Engineer: The target is a SnoaL-like domain-containing protein from Actinomycetes: MPDATAAAVHEHVRAFNARDLDALMRGFTEDAVWITGTTTVRGHAALTELFAGAMAELLPTLTVQSLLAGTDRAACQLVETLTVAGEQRICSIAGFYELRDGRIASAKIYREGSADV

The starting nanobody is: EVQLVESGGGVVQPGGSLRLSCAASGFLFPNYLMEWVRQAPGKGPEWVSSIFEGLDIRLYADSVKGRFTISRDNSKNTLYLQMNSLRPEDTALYYCARGLFSRGRYYGYYFDYSSQGTLVTVSS

The two are predicted to dock like this:
Amino acid sequence: MPDATAAAVHEHVRAFNARDLDALMRGFTEDAVWITGTTTVRGHAALTELFAGAMAELLPTLTVQSLLAGTDRAACQLVETLTVAGEQRICSIAGFYELRDGRIASAKIYREGSADV
Amino acid sequence: EVQLVESGGGVVQPGGSLRLSCAASGFLFPNYLMEWVRQAPGKGPEWVSSIFEGLDIRLYADSVKGRFTISRDNSKNTLYLQMNSLRPEDTALYYCARGLFSRGRYYGYYFDYSSQGTLVTVSS
Repeated sequence: MPDATAAAVHEHVRAFNARDLDALMRGFTEDAVWITGTTTVRGHAALTELFAGAMAELLPTLTVQSLLAGTDRAACQLVETLTVAGEQRICSIAGFYELRDGRIASAKIYREGSADV
Repeated sequence: EVQLVESGGGVVQPGGSLRLSCAASGFLFPNYLMEWVRQAPGKGPEWVSSIFEGLDIRLYADSVKGRFTISRDNSKNTLYLQMNSLRPEDTALYYCARGLFSRGRYYGYYFDYSSQGTLVTVSS
């Protein structure tokens, strides 16, 4: 159901931008995983703390640039605007999502422009 | 109790490199924002870099981007700042800092500067 898959990704972005943590978490399966770099965060309790921390400390805003949706998978290009020390920072993101029963079961996130060592 | 201890400062010539360390004690995992802040003589604090490892976010002030790299070793509870291509303008006392969640899952936090810093002097 590509339309439903796209709607789930758009709802994730909407809830994140609204700082609506309850709505955001309803979009995840109970066993959902969120993968960025070498870090894996698993389950509702840990994801809630992750997103609460990010919302409180980074003031992030996501803008969808491009979205490809299949039946239960999606790939999304996003721009993320962060506020740190009173200054805006802009990061390009690619996200790959797997859905189960209309909810995000896993997400793999790639950030462009982050320094690595 | 949370303690932050900086080390690795010193005197180097322009173009040189230093690696700063911040040893943390207490409970810290990827969900804390960790930062480097510096204060040059006679100036106010200047944000240098931040890391939110849980989301793989690393941010840098424009003045250091491309030259400095923030990293974190969670197994050692240690924050690092690799400083390359150092300039006289980088001369400062460097501090690490961390964010705190005061109410668990809610948006409560504050920064706690508890260290004396580590001095970096870049001079020819």

Nothing here is measured; all structures and effects on binding are a model's predictions.

Numbering sequentially along each chain, what do F52M, E53D and L59Y do to the binder?

Analyst: The variant ranks lower than the start. In and beside CDR2, binder Phe52 rests on target Leu50, Gly53, Ala54 and Leu58, and binder Leu59 on target Leu82, Val84 and Arg89, while binder Glu53 makes little contact. The variant has no reliable placement. Reshaping two largely nonpolar contacts may be responsible, but no change is isolated.

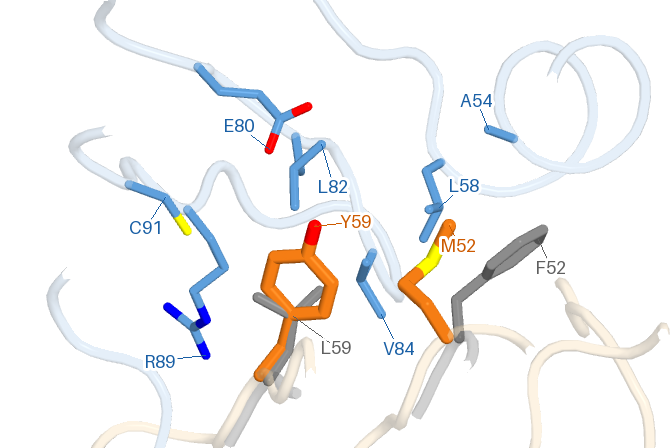
L59Y and F52M overlaid on the parent's pose near target Ala54, Leu58, Leu82 and Val84, with old side chains gray, new ones orange and target residues blue. Dashes in these pictures mark polar contacts in a single prediction; the description keeps to bonds found in a majority of the models.

Engineer: What about G54H and D56T, in the same loop?

Analyst: That is expected to be a weaker binder. Both original residues meet target Thr36, Gly54 through a backbone hydrogen bond and Asp56 through packing. The new contacts are uncertain, though histidine may be too bulky for the glycine's place.

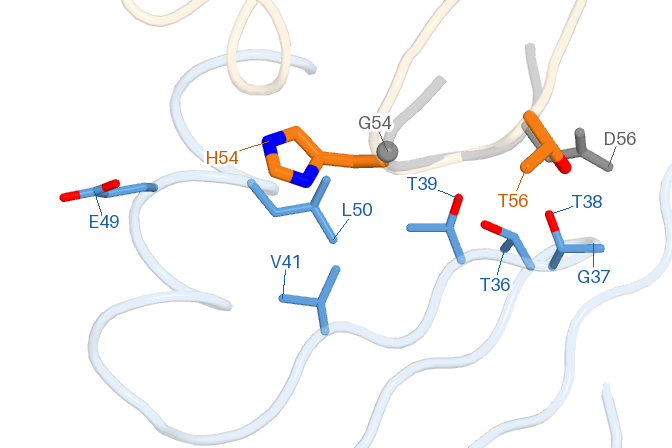
G54H and D56T overlaid on the parent's pose near target Thr36, Thr39 and Leu50.

Engineer: And E35I with L55Q?

Analyst: The calculation disfavors it. Binder Glu35 only grazes target Val84, but binder Leu55 lies against target Leu50 and Ala54, its backbone hydrogen-bonded to target Arg111. No clear binding mode emerges, and polar glutamine plausibly suits that greasy patch poorly.

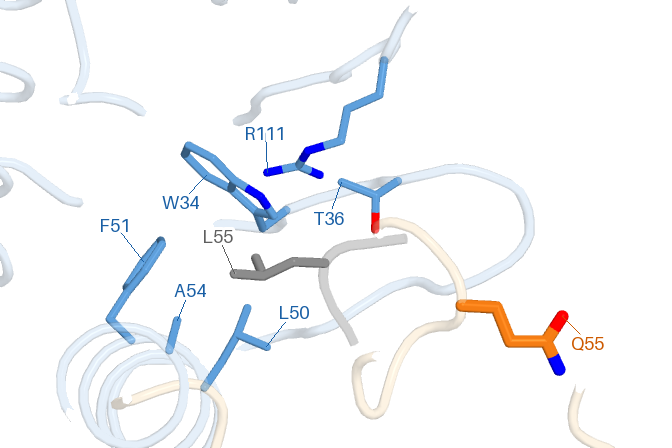
L55Q overlaid on the parent's pose near target Leu50, Ala54 and Arg111.

Engineer: How do F52N, D56G and Y106D fare?

Analyst: They score below the parent sequence, with no dependable pose. Binder Tyr106 has no stable contact to lose, so likelier causes are removing the Phe52 ring from the target helix or the Asp56 side chain from target Thr36.

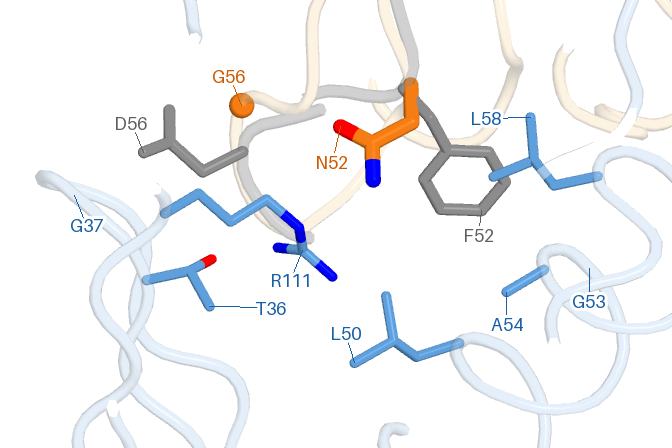
F52N and D56G overlaid on the parent's pose near target Thr36, Ala54 and Leu58.

Engineer: What happens with L55I and D56L?

Analyst: This variant ranks lower, so the start remains the parent sequence. Its contacts are unresolved. Isoleucine branches closer to the backbone than leucine and may fit target Leu50 and Ala54 less well, while binder Leu56 would bring a nonpolar group to target Thr36.

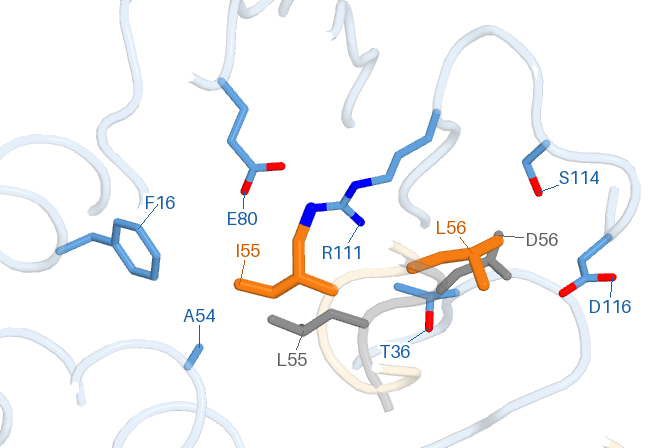
L55I and D56L near target Thr36, Ala54 and Arg111.

Engineer: And Y32K, in CDR1, with G54A?

Analyst: The pair ranks higher and is carried forward. Binder Lys32 brushes target Glu57, where tyrosine has no lasting contact, and binder Leu33 gains a backbone hydrogen bond to that glutamate. Binder Ala54 loses glycine's bond to target Thr36 and only skims the surface. The gain may therefore come from CDR1, though the changes aren't separated.

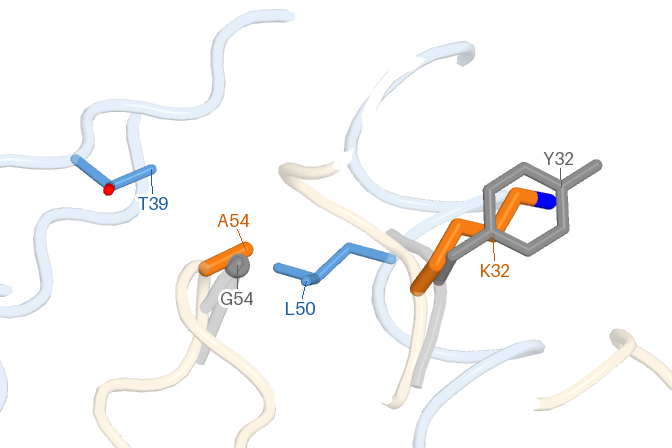
G54A and Y32K with target Thr39 and Leu50.

Engineer: What about the reversal A54G, together with I57V and F101P?

Analyst: That scores above the parent sequence and replaces it. The contacts don't explain why. Binder Gly54 keeps alanine's light touches without regaining its hydrogen bond, and binder Val57 meets target Leu82 and Arg111 as isoleucine does. At CDR3 position 101, neither residue holds a steady contact here.

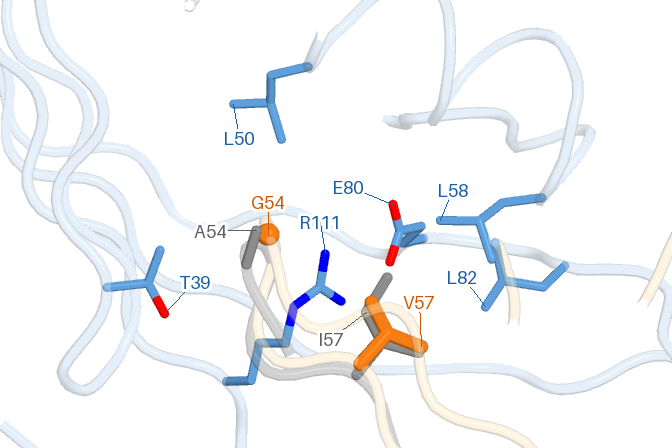
I57V and A54G near target Thr39, Leu50, Leu82 and Arg111.

Engineer: How does L33N with L55W compare?

Analyst: It is expected to be a much weaker binder. Binder Leu33 both packs against and hydrogen-bonds to target Glu57, and binder Leu55 sits on target Leu50 and Ala54. The variant cannot be placed confidently. Tryptophan may overfill its site, and asparagine may give up useful packing.

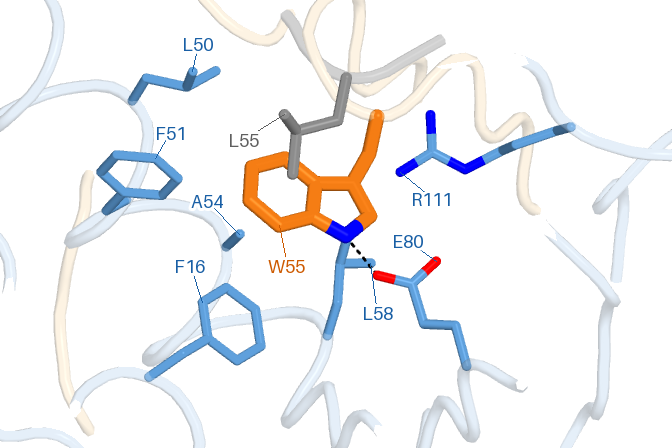
L55W near target Leu50, Phe51, Ala54 and Arg111.

Engineer: And F52N and D56G, this time with P101L?

Analyst: They are strongly disfavored, leaving the pose unsettled. Binder Phe52 covers target Gly53, Ala54, Glu57 and Leu58 in the parent sequence, and binder Asp56 meets target Thr36. Since Pro101 has no regular partner, suspicion again falls on the repeated pair.

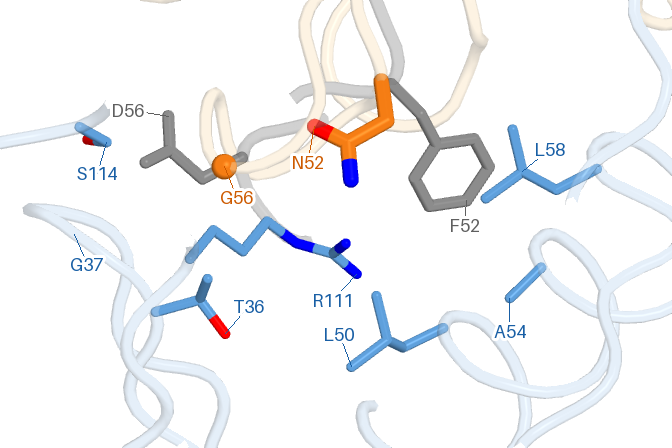
F52N and D56G overlaid on the parent's pose near target Thr36, Leu50 and Leu58.

Engineer: What do D56R, R105K and G108R do?

Analyst: This variant is expected to be a stronger binder and becomes the parent sequence. Where aspartate only packs against target Thr36, binder Arg56 also reaches target Thr39, hydrogen-bonds to it, and forms a salt bridge with target Asp116. Its length and positive charge probably explain the gain, since neither CDR3 position engages the target steadily before or after. Still, it isn't tested alone.

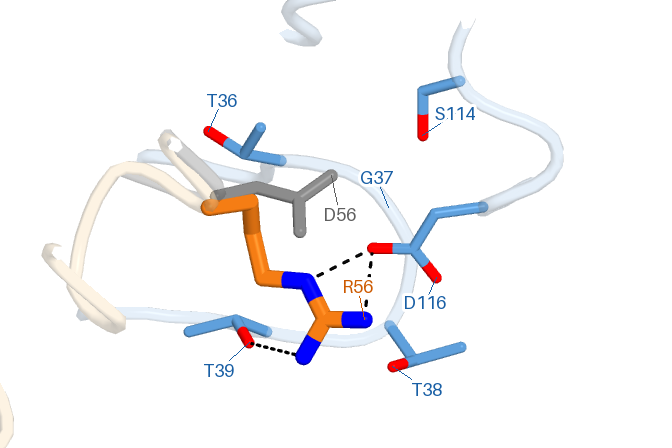
D56R near target Thr36, Thr39 and Asp116.

Engineer: How about N31D, L55I and R98Y?

Analyst: The combination ranks far lower. Binder Asn31 and Leu55 both lean on target Leu50, and binder Arg98, at the base of CDR3, forms a salt bridge with target Glu57. All three contacts could be disturbed, but without a trustworthy pose the cause stays open.

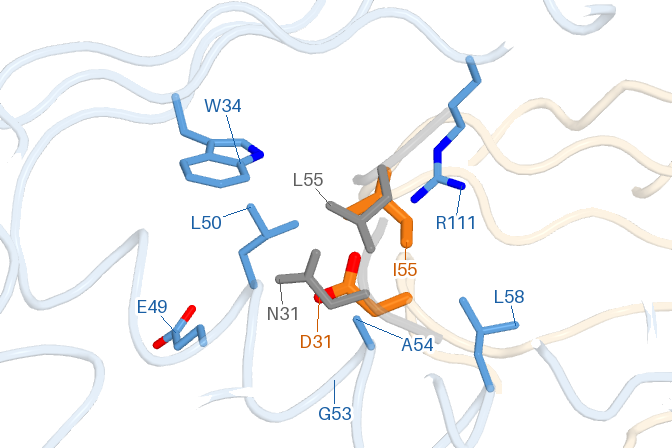
L55I and N31D near target Glu49, Leu50, Ala54 and Arg111.

Engineer: And F52M and E53D with V57I?

Analyst: They score far below the parent sequence, with no convincing placement. Binder Glu53 hardly reaches target Thr39, and V57I restores a residue that earlier fits against target Leu82. That points to F52M, whose flexible side chain may not replace a flat ring on the helix.

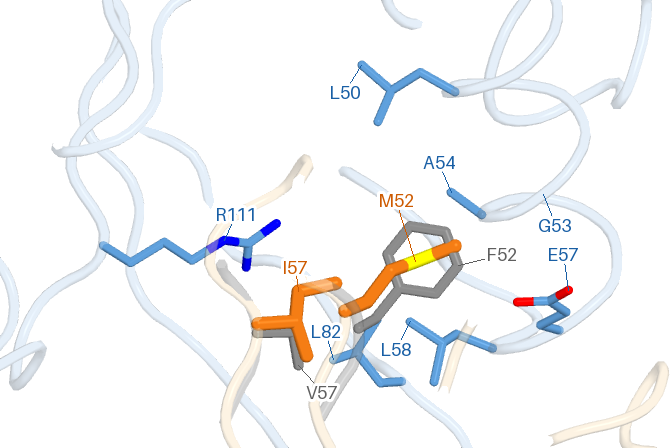
F52M and V57I near target Ala54, Glu57, Leu58 and Leu82.

Engineer: What does F52N with R56D give?

Analyst: The calculation heavily disfavors it. The new contacts can't be assigned, but the binder loses both its ring on the helix and the arginine linking it to target Thr39 and Asp116. Aspartate cannot form that salt bridge and might be repelled.

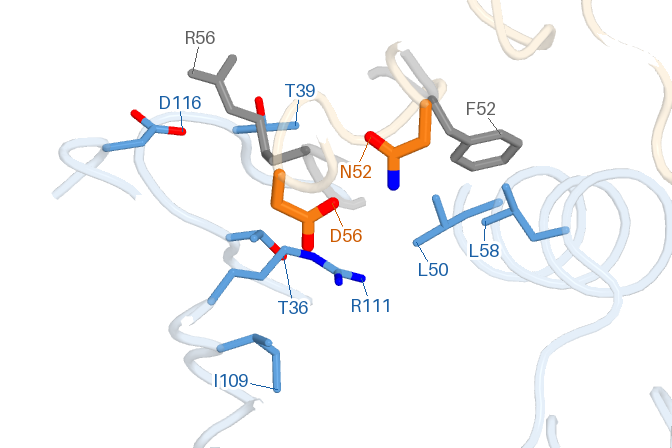
R56D and F52N overlaid on the parent's pose near target Thr39, Leu58 and Asp116.

Engineer: What about F29Y, in CDR1, with R98Y?

Analyst: It ranks higher, and both changes are kept. The contacts offer no clear reason. Neither tyrosine touches the target consistently, and target Glu57 loses its salt bridge to binder Arg98 and its packing with binder Pro101, while regaining packing with binder Leu33. So that bridge appears dispensable, which suggests N31D or L55I lies behind the earlier drop involving R98Y.

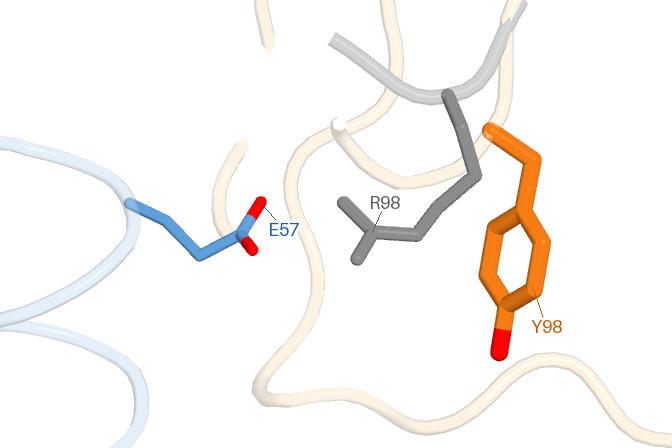
R98Y with target Glu57.

Engineer: And E35F, R56T and G99W?

Analyst: This variant scores below the parent sequence. Binder Thr56 packs against and hydrogen-bonds to target Thr36 but lacks arginine's links to target Thr39 and Asp116. Binder Phe35 and Trp99 make little or no contact, and binder Asn31 loses target Glu49. Yet binder Arg58 takes over the salt bridge, and binder Leu33 and Leu55 gain contacts, so losing Arg56 is at best a partial explanation.

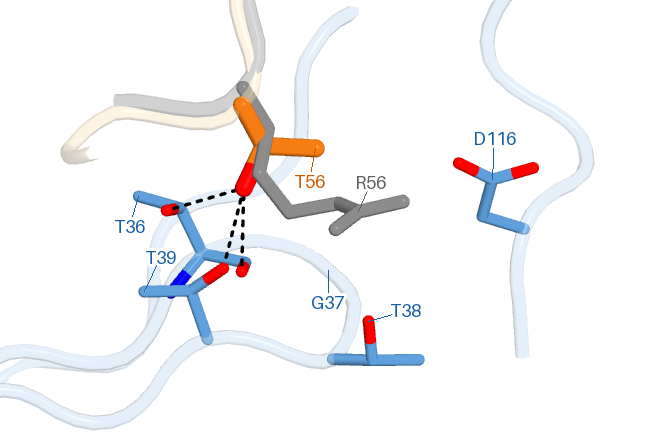
R56T near target Thr36, Thr39 and Asp116.

Engineer: Which design is best overall?

Analyst: The one carrying F29Y, Y32K, D56R, I57V, R98Y, F101P, R105K and G108R. It ranks far higher than the start and has a confidently predicted interface: EVQLVESGGGVVQPGGSLRLSCAASGFLYPNKLMEWVRQAPGKGPEWVSSIFEGLRVRLYADSVKGRFTISRDNSKNTLYLQMNSLRPEDTALYYCAYGLPSRGKYYRYYFDYSSQGTLVTVSS

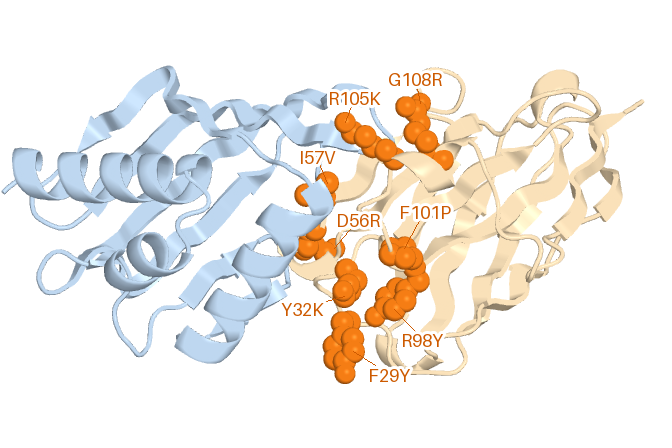
The final complex, with the target pale blue, the binder pale orange and side chains that differ from the start as orange spheres.

Engineer: What does this target want from a binder?

Analyst: The predictions favor nonpolar cover for the target helix from Leu50 to Leu58, supplied by an aromatic ring at binder position 52 and leucine at 55, whose backbone also bonds to target Arg111. Binder Asn31 meets target Glu49 and Leu50, and binder Leu33 and Leu100 lie against target Glu57. Binder Trp47 and Leu59 cover the patch around target Val84, with binder Asp62 pairing with target Arg89. At binder position 56, they favor a long, positive side chain that reaches target Thr39 and Asp116.

They argue against methionine or asparagine at binder position 52, glutamine, isoleucine or tryptophan at 55, and shortening Arg56. Every variant combines changes, so each of these preferences remains an inference.